The starting design is a 73-residue minibinder that lies against a DUF2794 domain-containing protein from Hyphomicrobiales incertae sedis, meeting it with a helix and a strand.

Target sequence: MTNLYRLADQRARRRIVSFDRRELSRLLNLYSMRVASGEWRDYAIDFRPGMAIFSIFRHTAEQPLFAIAKVPGTSGGGYMVYNGPRKLAHGDSLEDVLRVFDRKLRLLLS

Starting design: SPIRREIRRYLLPARDVLAEARRRTIELVEGNARRAAASGGDTAGLITRIRVRPPGTDDPDLATLEVRLLIPQ

Predicted starting complex, target first:
Amino acid sequence: MTNLYRLADQRARRRIVSFDRRELSRLLNLYSMRVASGEWRDYAIDFRPGMAIFSIFRHTAEQPLFAIAKVPGTSGGGYMVYNGPRKLAHGDSLEDVLRVFDRKLRLLLS
Amino acid sequence: SPIRREIRRYLLPARDVLAEARRRTIELVEGNARRAAASGGDTAGLITRIRVRPPGTDDPDLATLEVRLLIPQ
């Protein structure tokens, strides 16, 4: 979390990053599935110079459970998934990084 | 600059609340992208928090959609 927001501060003069319609639909589909199972409650979207963040909250907690960041121009790909300070996935495709949720759900069920 | 907070609450059939949350989220995000493009990036990012909650106590078929907007001044 701290490193992600420091990166955003360093990019203050860049254009605002946003999620496009296809990206939003994918994120909102994932969210809808997890709300139905009771795992997730709220989300927030923050778009700022150089970065967009989709945050997932379990309850009324002030800190997000997960954060999905879009940071164009980043080495290793422009999409990242965090759980607190831990980076769970990083890649060039939103679909690819979101697969981390499929693997974790699968492991928990096995 | 101070941050203006707006909170909008909608009481909806529970089966409709996720679709309405989706519709409003897309509206807000695309609207903010247009404003940012028009201003050359001077518009600060919009933080939108969507909260899907059951209503108070009496009707399990209803849900509350809460949309929170944080608007930098």

Along the binder's first helix, L18, R22, T25, I26 and V29 cover a surface that includes target S32, L28, Y43, R21, L24 and F47, while binder E30 forms a salt bridge with target R21. On the binder's second strand, R49 rests against target F57, I50 shares a backbone hydrogen bond with target Y43, and R51 forms a salt bridge with target D42.

All structures and binding outcomes here are computed predictions, with no assay behind them. Each mutant is made from the working design, the best so far, and its substitutions carry forward only if it improves on that design.

## Mutant 1: positions 28 and 52

L to M at position 28, with V to A at position 52, is predicted to destabilize the complex. Helix position 28 has no lasting target contact with either side chain. Strand residue V52 grazes target Y31, R41 and D42, and alanine no longer reaches D42. Thinner packing there may be the cost, though neither substitution is tested alone.

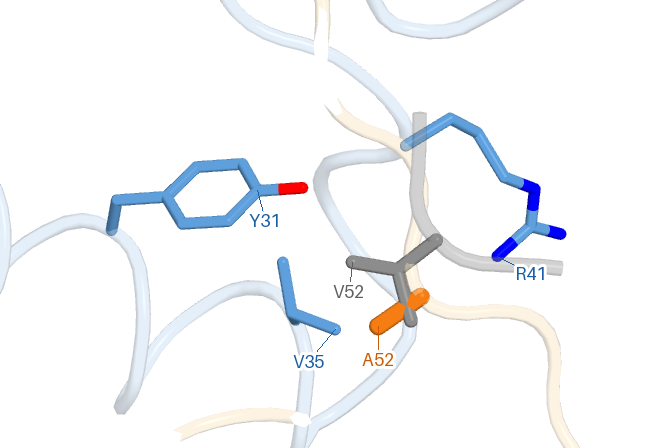
V to A at position 52 near target Y31, V35 and R41, with the old side chain gray, the new one orange and target residues blue. Throughout, dashed lines are the polar contacts of just the one model drawn; the discussion ignores those that don't recur across predictions.

## Mutant 2: positions 22 and 47

R to V at position 22 and I to L at position 47 leave predicted stability about the same. Valine keeps the helix against target L28 but cannot hydrogen-bond to target N29. In the binder's loop, L47 settles against target D46, and L46 gains a backbone hydrogen bond with target F47. These changes may cancel, or each may matter little.

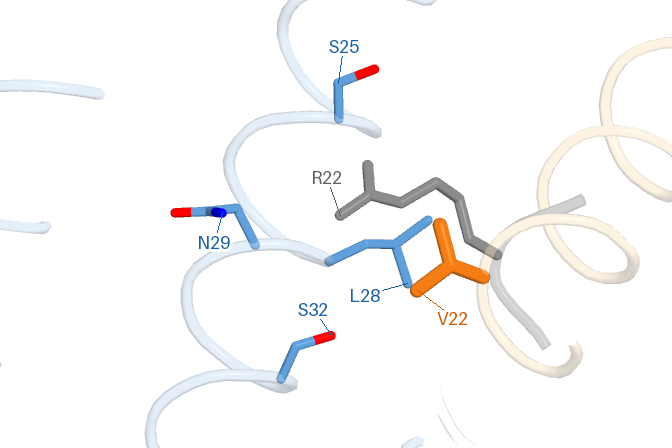
R to V at position 22, with target S25, L28, N29 and S32.

## Mutant 3: position 22

R to Q at position 22 makes no real difference to predicted stability. Glutamine still lies against target L28, while the hydrogen bond to target N29 disappears. That bond therefore looks dispensable, as polar contacts competing with water often are.

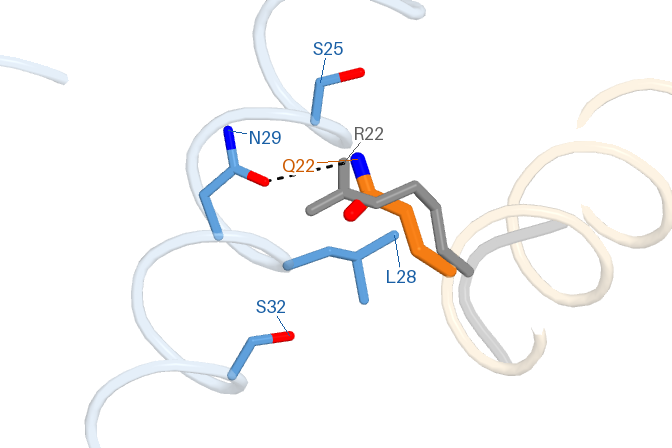
R to Q at position 22 beside target L28 and N29.

## Mutant 4: positions 50 and 51

Together, I to E at position 50 and R to L at position 51 are predicted to destabilize the complex severely. The binder can no longer be placed reliably, so its new contacts are unknown. Glutamate puts a charge where isoleucine lies against target Y43, and leucine cannot form the salt bridge to target D42. Either could unseat the strand.

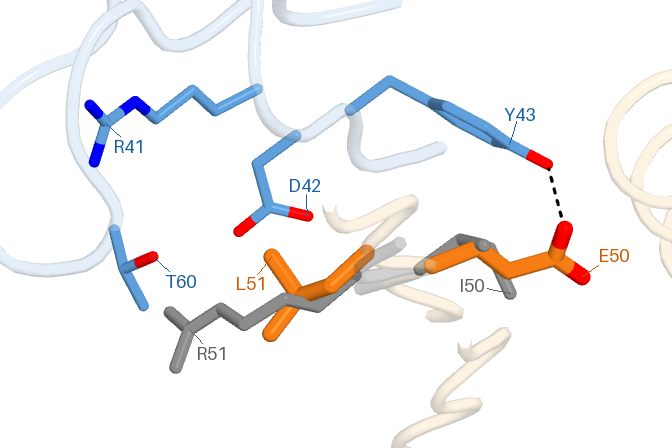
I to E at position 50 and R to L at position 51, with target R41, D42, Y43 and T60.

## Mutant 5: positions 18 and 50

L to Y at position 18, paired with I to R at position 50, strongly destabilizes the modelled complex. No dependable binding geometry emerges. Tyrosine adds bulk where the helix meets target S32, and arginine brings charge to the strand beside target Y43. Position 50 may tolerate neither sign of charge, although each is tested with another substitution.

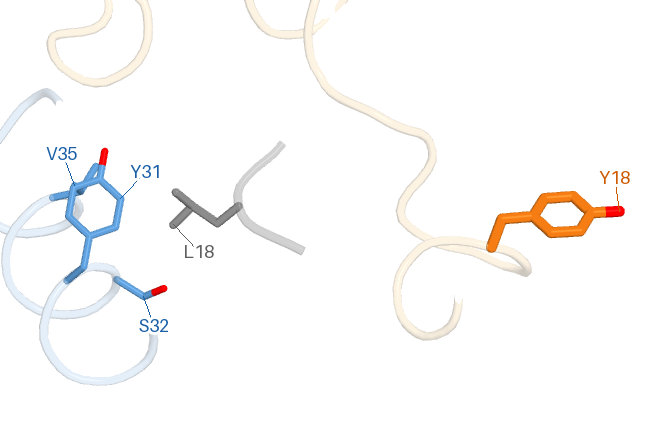
L to Y at position 18, laid onto the earlier pose near target Y31, S32 and V35.

## Mutant 6: positions 30 and 51

With E to P at position 30 and R to E at position 51, the predicted destabilization is large. The pose is uncertain, but chemistry suggests problems at both sites. Proline disrupts helices and cannot keep the salt bridge to target R21, while glutamate on the strand would face the like charge of target D42.

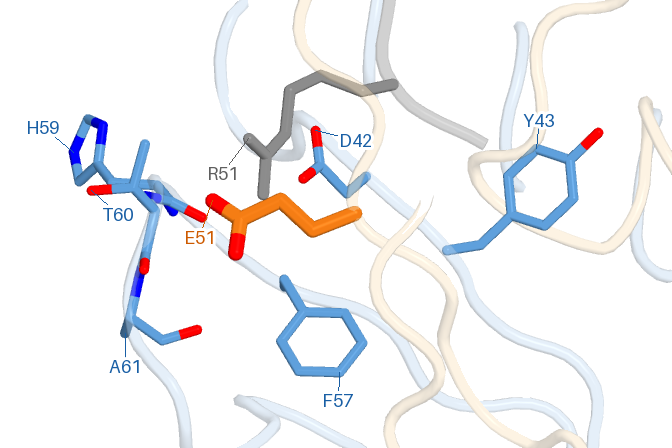
R to E at position 51, laid onto the earlier pose near target D42, Y43 and F57.

## Mutant 7: position 64

T to I at position 64 is predicted neither to stabilize nor to destabilize the complex. This site on the binder's third strand lies away from the target, so the added hydrophobic surface finds no partner there.

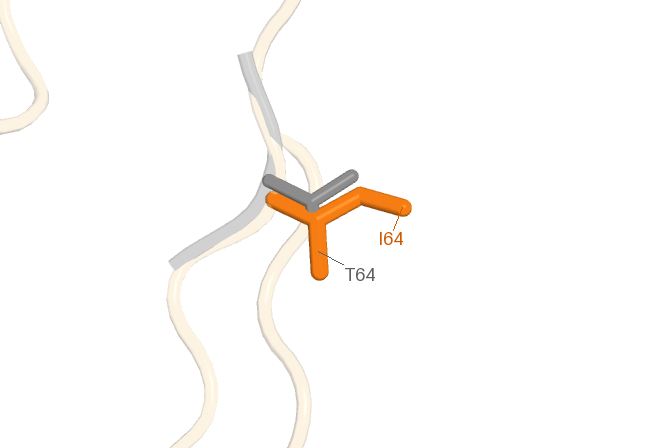
T to I at position 64, with no target residue near enough to draw.

## Mutant 8: position 53

After R to W at position 53, predicted stability is essentially unchanged. Although this position is on the binder's interface strand, neither side chain holds a contact with the target in this pose. A large aromatic ring presumably adds little without a surface to cover.

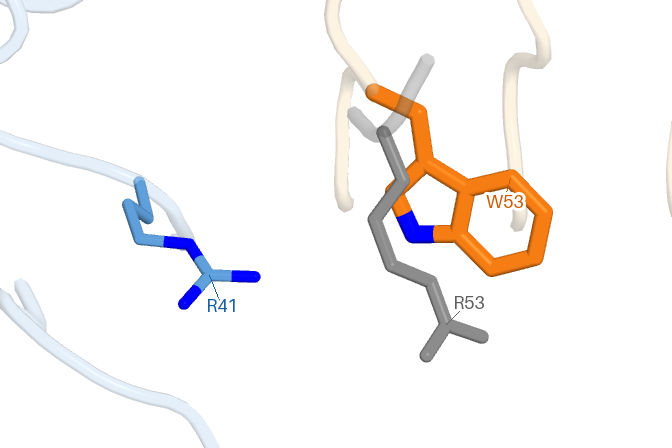
R to W at position 53, with target R41.

## Mutant 9: positions 22 and 51

R to L at position 22 plus R to N at position 51 is predicted to destabilize the complex greatly. The binder has no well-defined placement. Since helix position 22 tolerates valine and glutamine, suspicion falls on strand position 51, where short, neutral asparagine cannot replace the salt bridge to target D42.

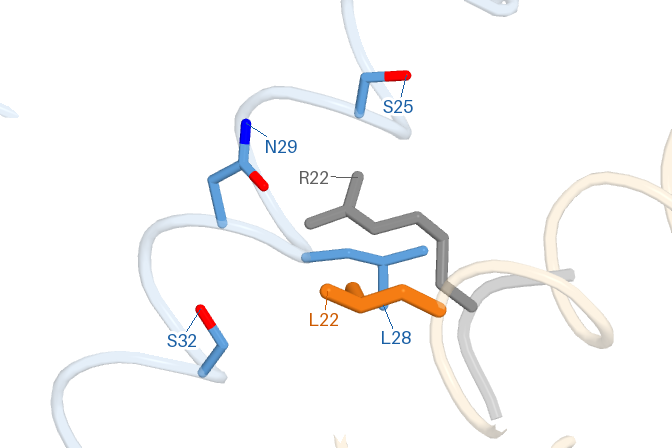
R to L at position 22, with target S25, L28, N29 and S32.

## Mutant 10: position 25

On its own, T to L at position 25 sharply destabilizes the predicted complex. This helix threonine touches target L28 and Y43 and hydrogen-bonds to the latter. Leucine keeps the packing and even reaches target I45, but loses the hydrogen bond. The site appears to need the hydroxyl, the smaller size or both, and extra hydrophobic contact does not compensate.

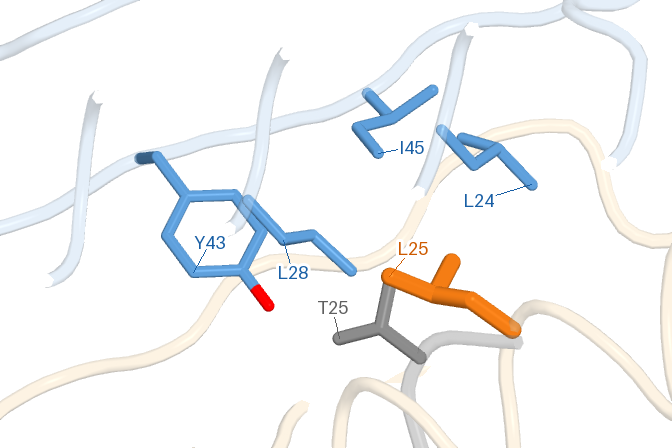
T to L at position 25 among target L24, L28, Y43 and I45.

## Mutant 11: positions 18 and 29

Combining L to F at position 18 with V to N at position 29 is predicted to destabilize the complex heavily. No trustworthy pose remains. Both sites are on the binder's first helix: phenylalanine may crowd target S32, and asparagine puts a polar amide where valine meets the hydrophobic target residues L24 and F47.

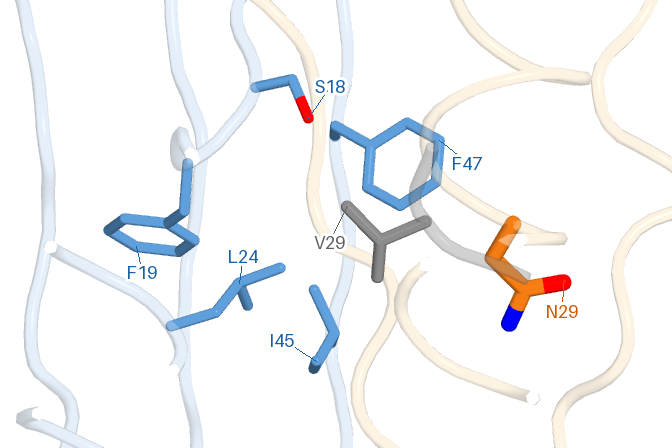
V to N at position 29, laid onto the earlier pose near target F19, L24 and F47.

## Mutant 12: positions 29 and 51

V to N at position 29, now with R to H at position 51, brings a large predicted destabilization. Binder N29 still touches target L24 and F47 and adds a hydrogen bond to the backbone of target F19. Binder H51 hydrogen-bonds to target D42 in place of the salt bridge. The new bonds probably fail to repay burying an amide, losing a charge pair, or both.

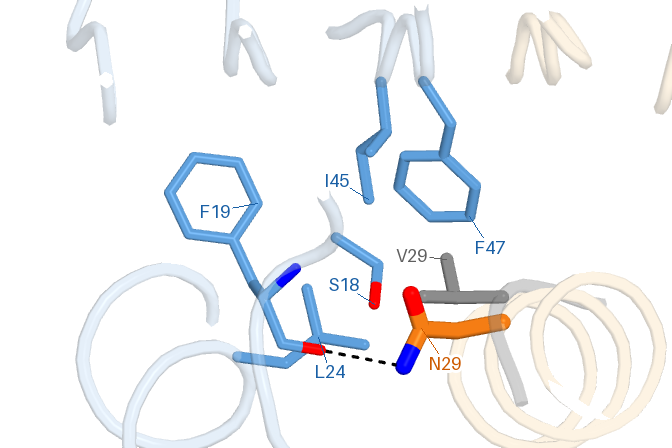
V to N at position 29, with target F19, L24, I45 and F47.

## Mutant 13: position 33

A to T at position 33 leaves the modelled complex about as stable as before. The helix alanine only brushes target S18, whereas threonine hydrogen-bonds to it. Both hydroxyls may be equally well satisfied by water, giving no net benefit.

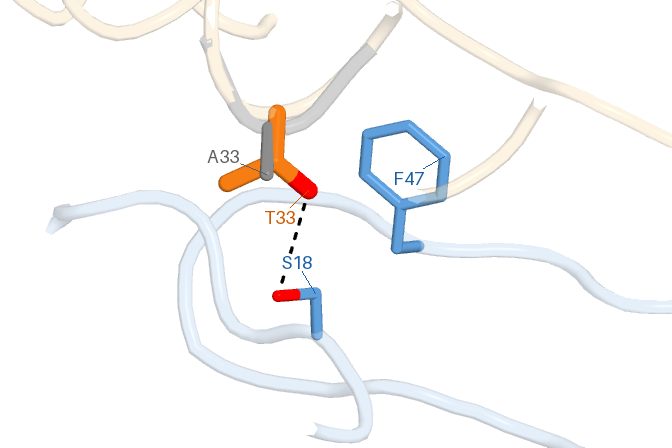
A to T at position 33 near target S18 and F47.

## Mutant 14: positions 47 and 49

I to M at position 47 and R to A at position 49 are predicted to destabilize the complex substantially. The binder's loop loses its light touch on target A44, I45 and D46, and its strand loses the contact between R49 and target F57. Neither new side chain engages the target, so the cause may be contact lost without replacement.

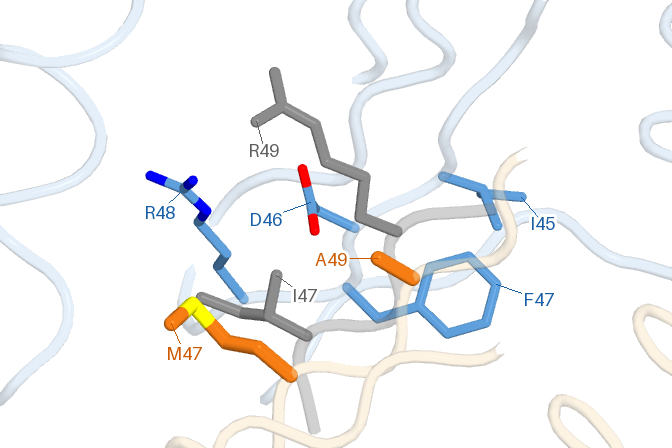
I to M at position 47 and R to A at position 49 near target I45, D46 and F47, with the old binder laid onto the new pose.

## Mutant 15: positions 49 and 54

R to S at position 49, with P to A at position 54, is predicted to stabilize the complex greatly, and this mutant replaces the starting sequence as the working design. Binder S49 lies against target D46, where arginine meets target F57. Binder A54, unlike the proline, reaches the target, touching R41 and making a backbone hydrogen bond to D42.

The whole pose shifts. Binder T48 gains a backbone hydrogen bond with target F47, and binder I50 now pairs with target I45 instead of Y43. On the helix, L18 moves from target S32 to V35, and T25 leaves target L28. Proline lacks a backbone NH and constrains a strand, so removing it may permit the new pairing, with serine fitting the new alignment. Neither substitution can be credited alone.

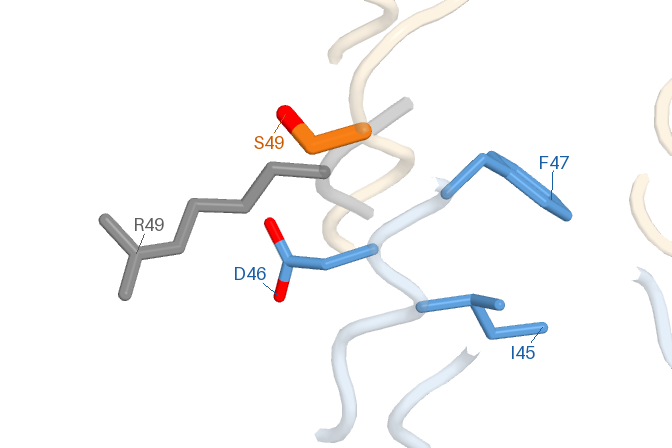
R to S at position 49 near target I45, D46 and F47, with the old binder laid onto the new pose.

## Mutant 16: position 53

R to N at position 53 has no appreciable effect on predicted stability. In the shifted pose, this strand position leans on target D42 with either side chain, which suggests that arginine's length and charge are not essential here.

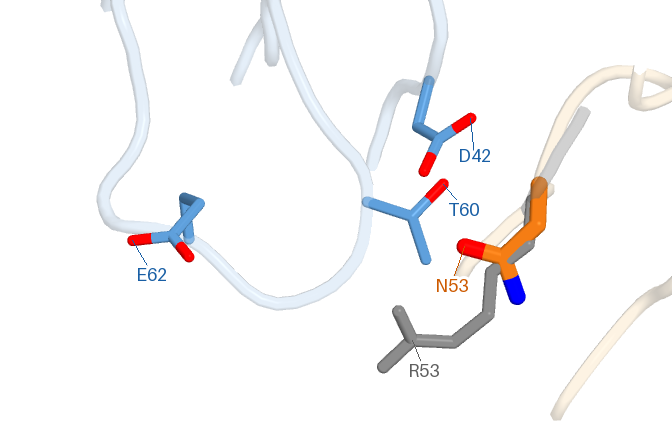
R to N at position 53, with target D42, T60 and E62.

## Mutant 17: position 49

With S to N at position 49, predicted stability holds level, so serine stays. Asparagine turns the strand's simple contact with target D46 into a hydrogen bond, and binder T25 picks up target L24. Either compact polar side chain seems to suit the neighbouring aspartate.

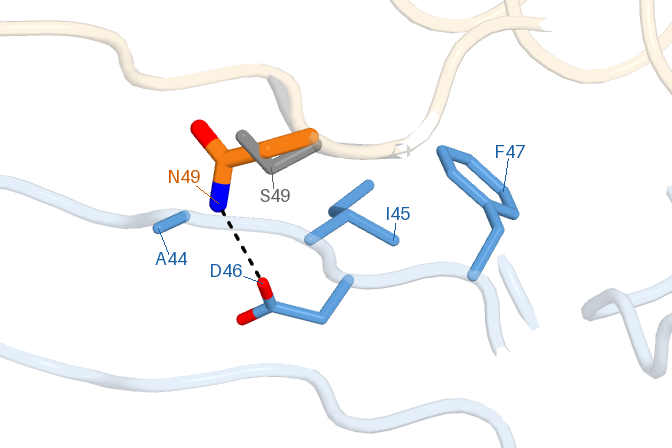
S to N at position 49 beside target A44, I45, D46 and F47.

## Mutant 18: positions 41 and 50

G to Q at position 41 and I to D at position 50 drastically destabilize the computed complex. The binder's placement becomes unreliable. Its loop residue G41 has no persistent target contact, whereas its I50 pairs with target I45 and covers target F47. Aspartate against that aromatic ring is the likelier cause, although losing glycine could also strain the loop.

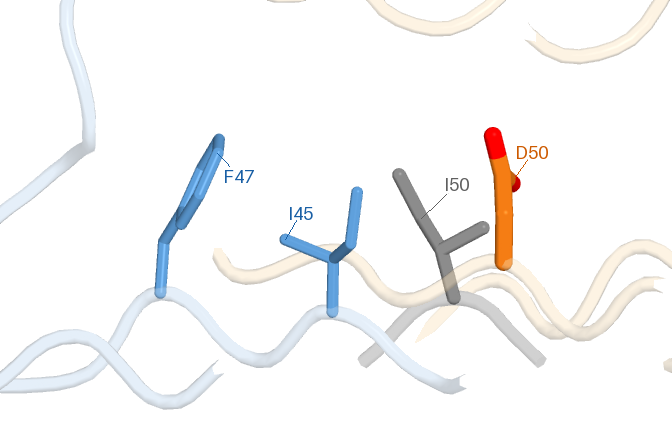
I to D at position 50, with target I45 and F47.

## Mutant 19: position 56

G to A at position 56 is predicted to stabilize the complex and joins the working design. This loop position merely trades a faint contact with target R41 for one with target V35. Elsewhere, binder T25 regains target L28 and binder S49 hydrogen-bonds to target D46, while binder I47 leaves target F47 and binder A54 loses its bond to target D42. The contacts do not clearly explain the gain; alanine may stiffen the loop.

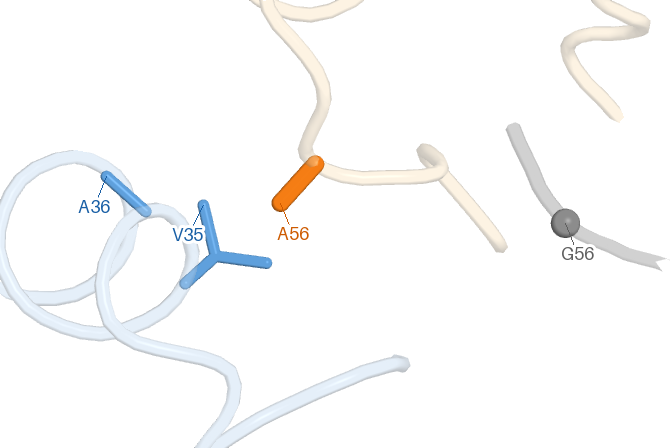
G to A at position 56 near target V35 and A36, with the old binder laid onto the new pose.

## The final design

The best design is mutant 19, predicted to form a far more stable complex than the start. It carries R to S at position 49, P to A at position 54 and G to A at position 56.

Final sequence: SPIRREIRRYLLPARDVLAEARRRTIELVEGNARRAAASGGDTAGLITSIRVRAPATDDPDLATLEVRLLIPQ

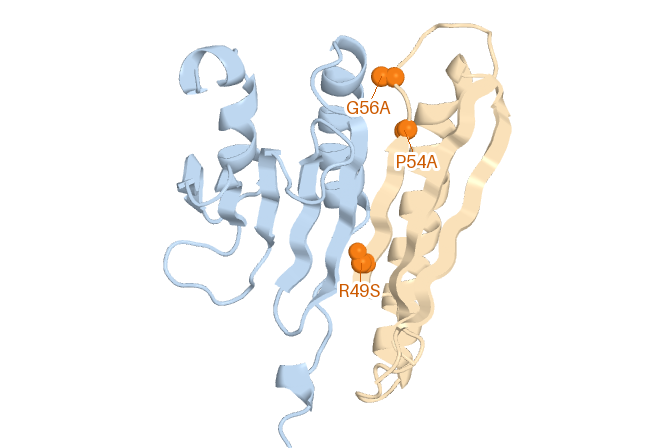
The whole final complex, with the target pale blue, the binder pale orange and side chains that differ from the start as orange spheres.

## What this target wants

The predictions favor a binder strand paired along the target's strand, with binder T48, I50 and V52 making backbone hydrogen bonds to target F47, I45 and Y43 respectively. That alignment comes with a compact polar residue at binder position 49 and alanine in place of proline at 54, and alanine at 56 improves the design further. The favored strand keeps hydrophobic I50 over target F47 and positive R51 against target D42. Every mutant that puts a charge at 50 or replaces R51 fares far worse, though always with a second substitution present.

On the binder's helix, the clearest preference is for threonine at 25, hydrogen-bonded to target Y43. Paired substitutions also support, less directly, hydrophobic V29 against target L24 and F47, and E30 opposite target R21. Leucine remains the safer choice at binder position 18, where aromatic rings appear only in unfavorable pairs.

Binder positions 22, 33, 53 and 64 tolerate some change without predicted gain, and an extra side-chain hydrogen bond does not by itself improve a design. The predictions argue for avoiding leucine at 25, a polar amide at 29, proline within the helix, charge at 50 and loss of the arginine at 51.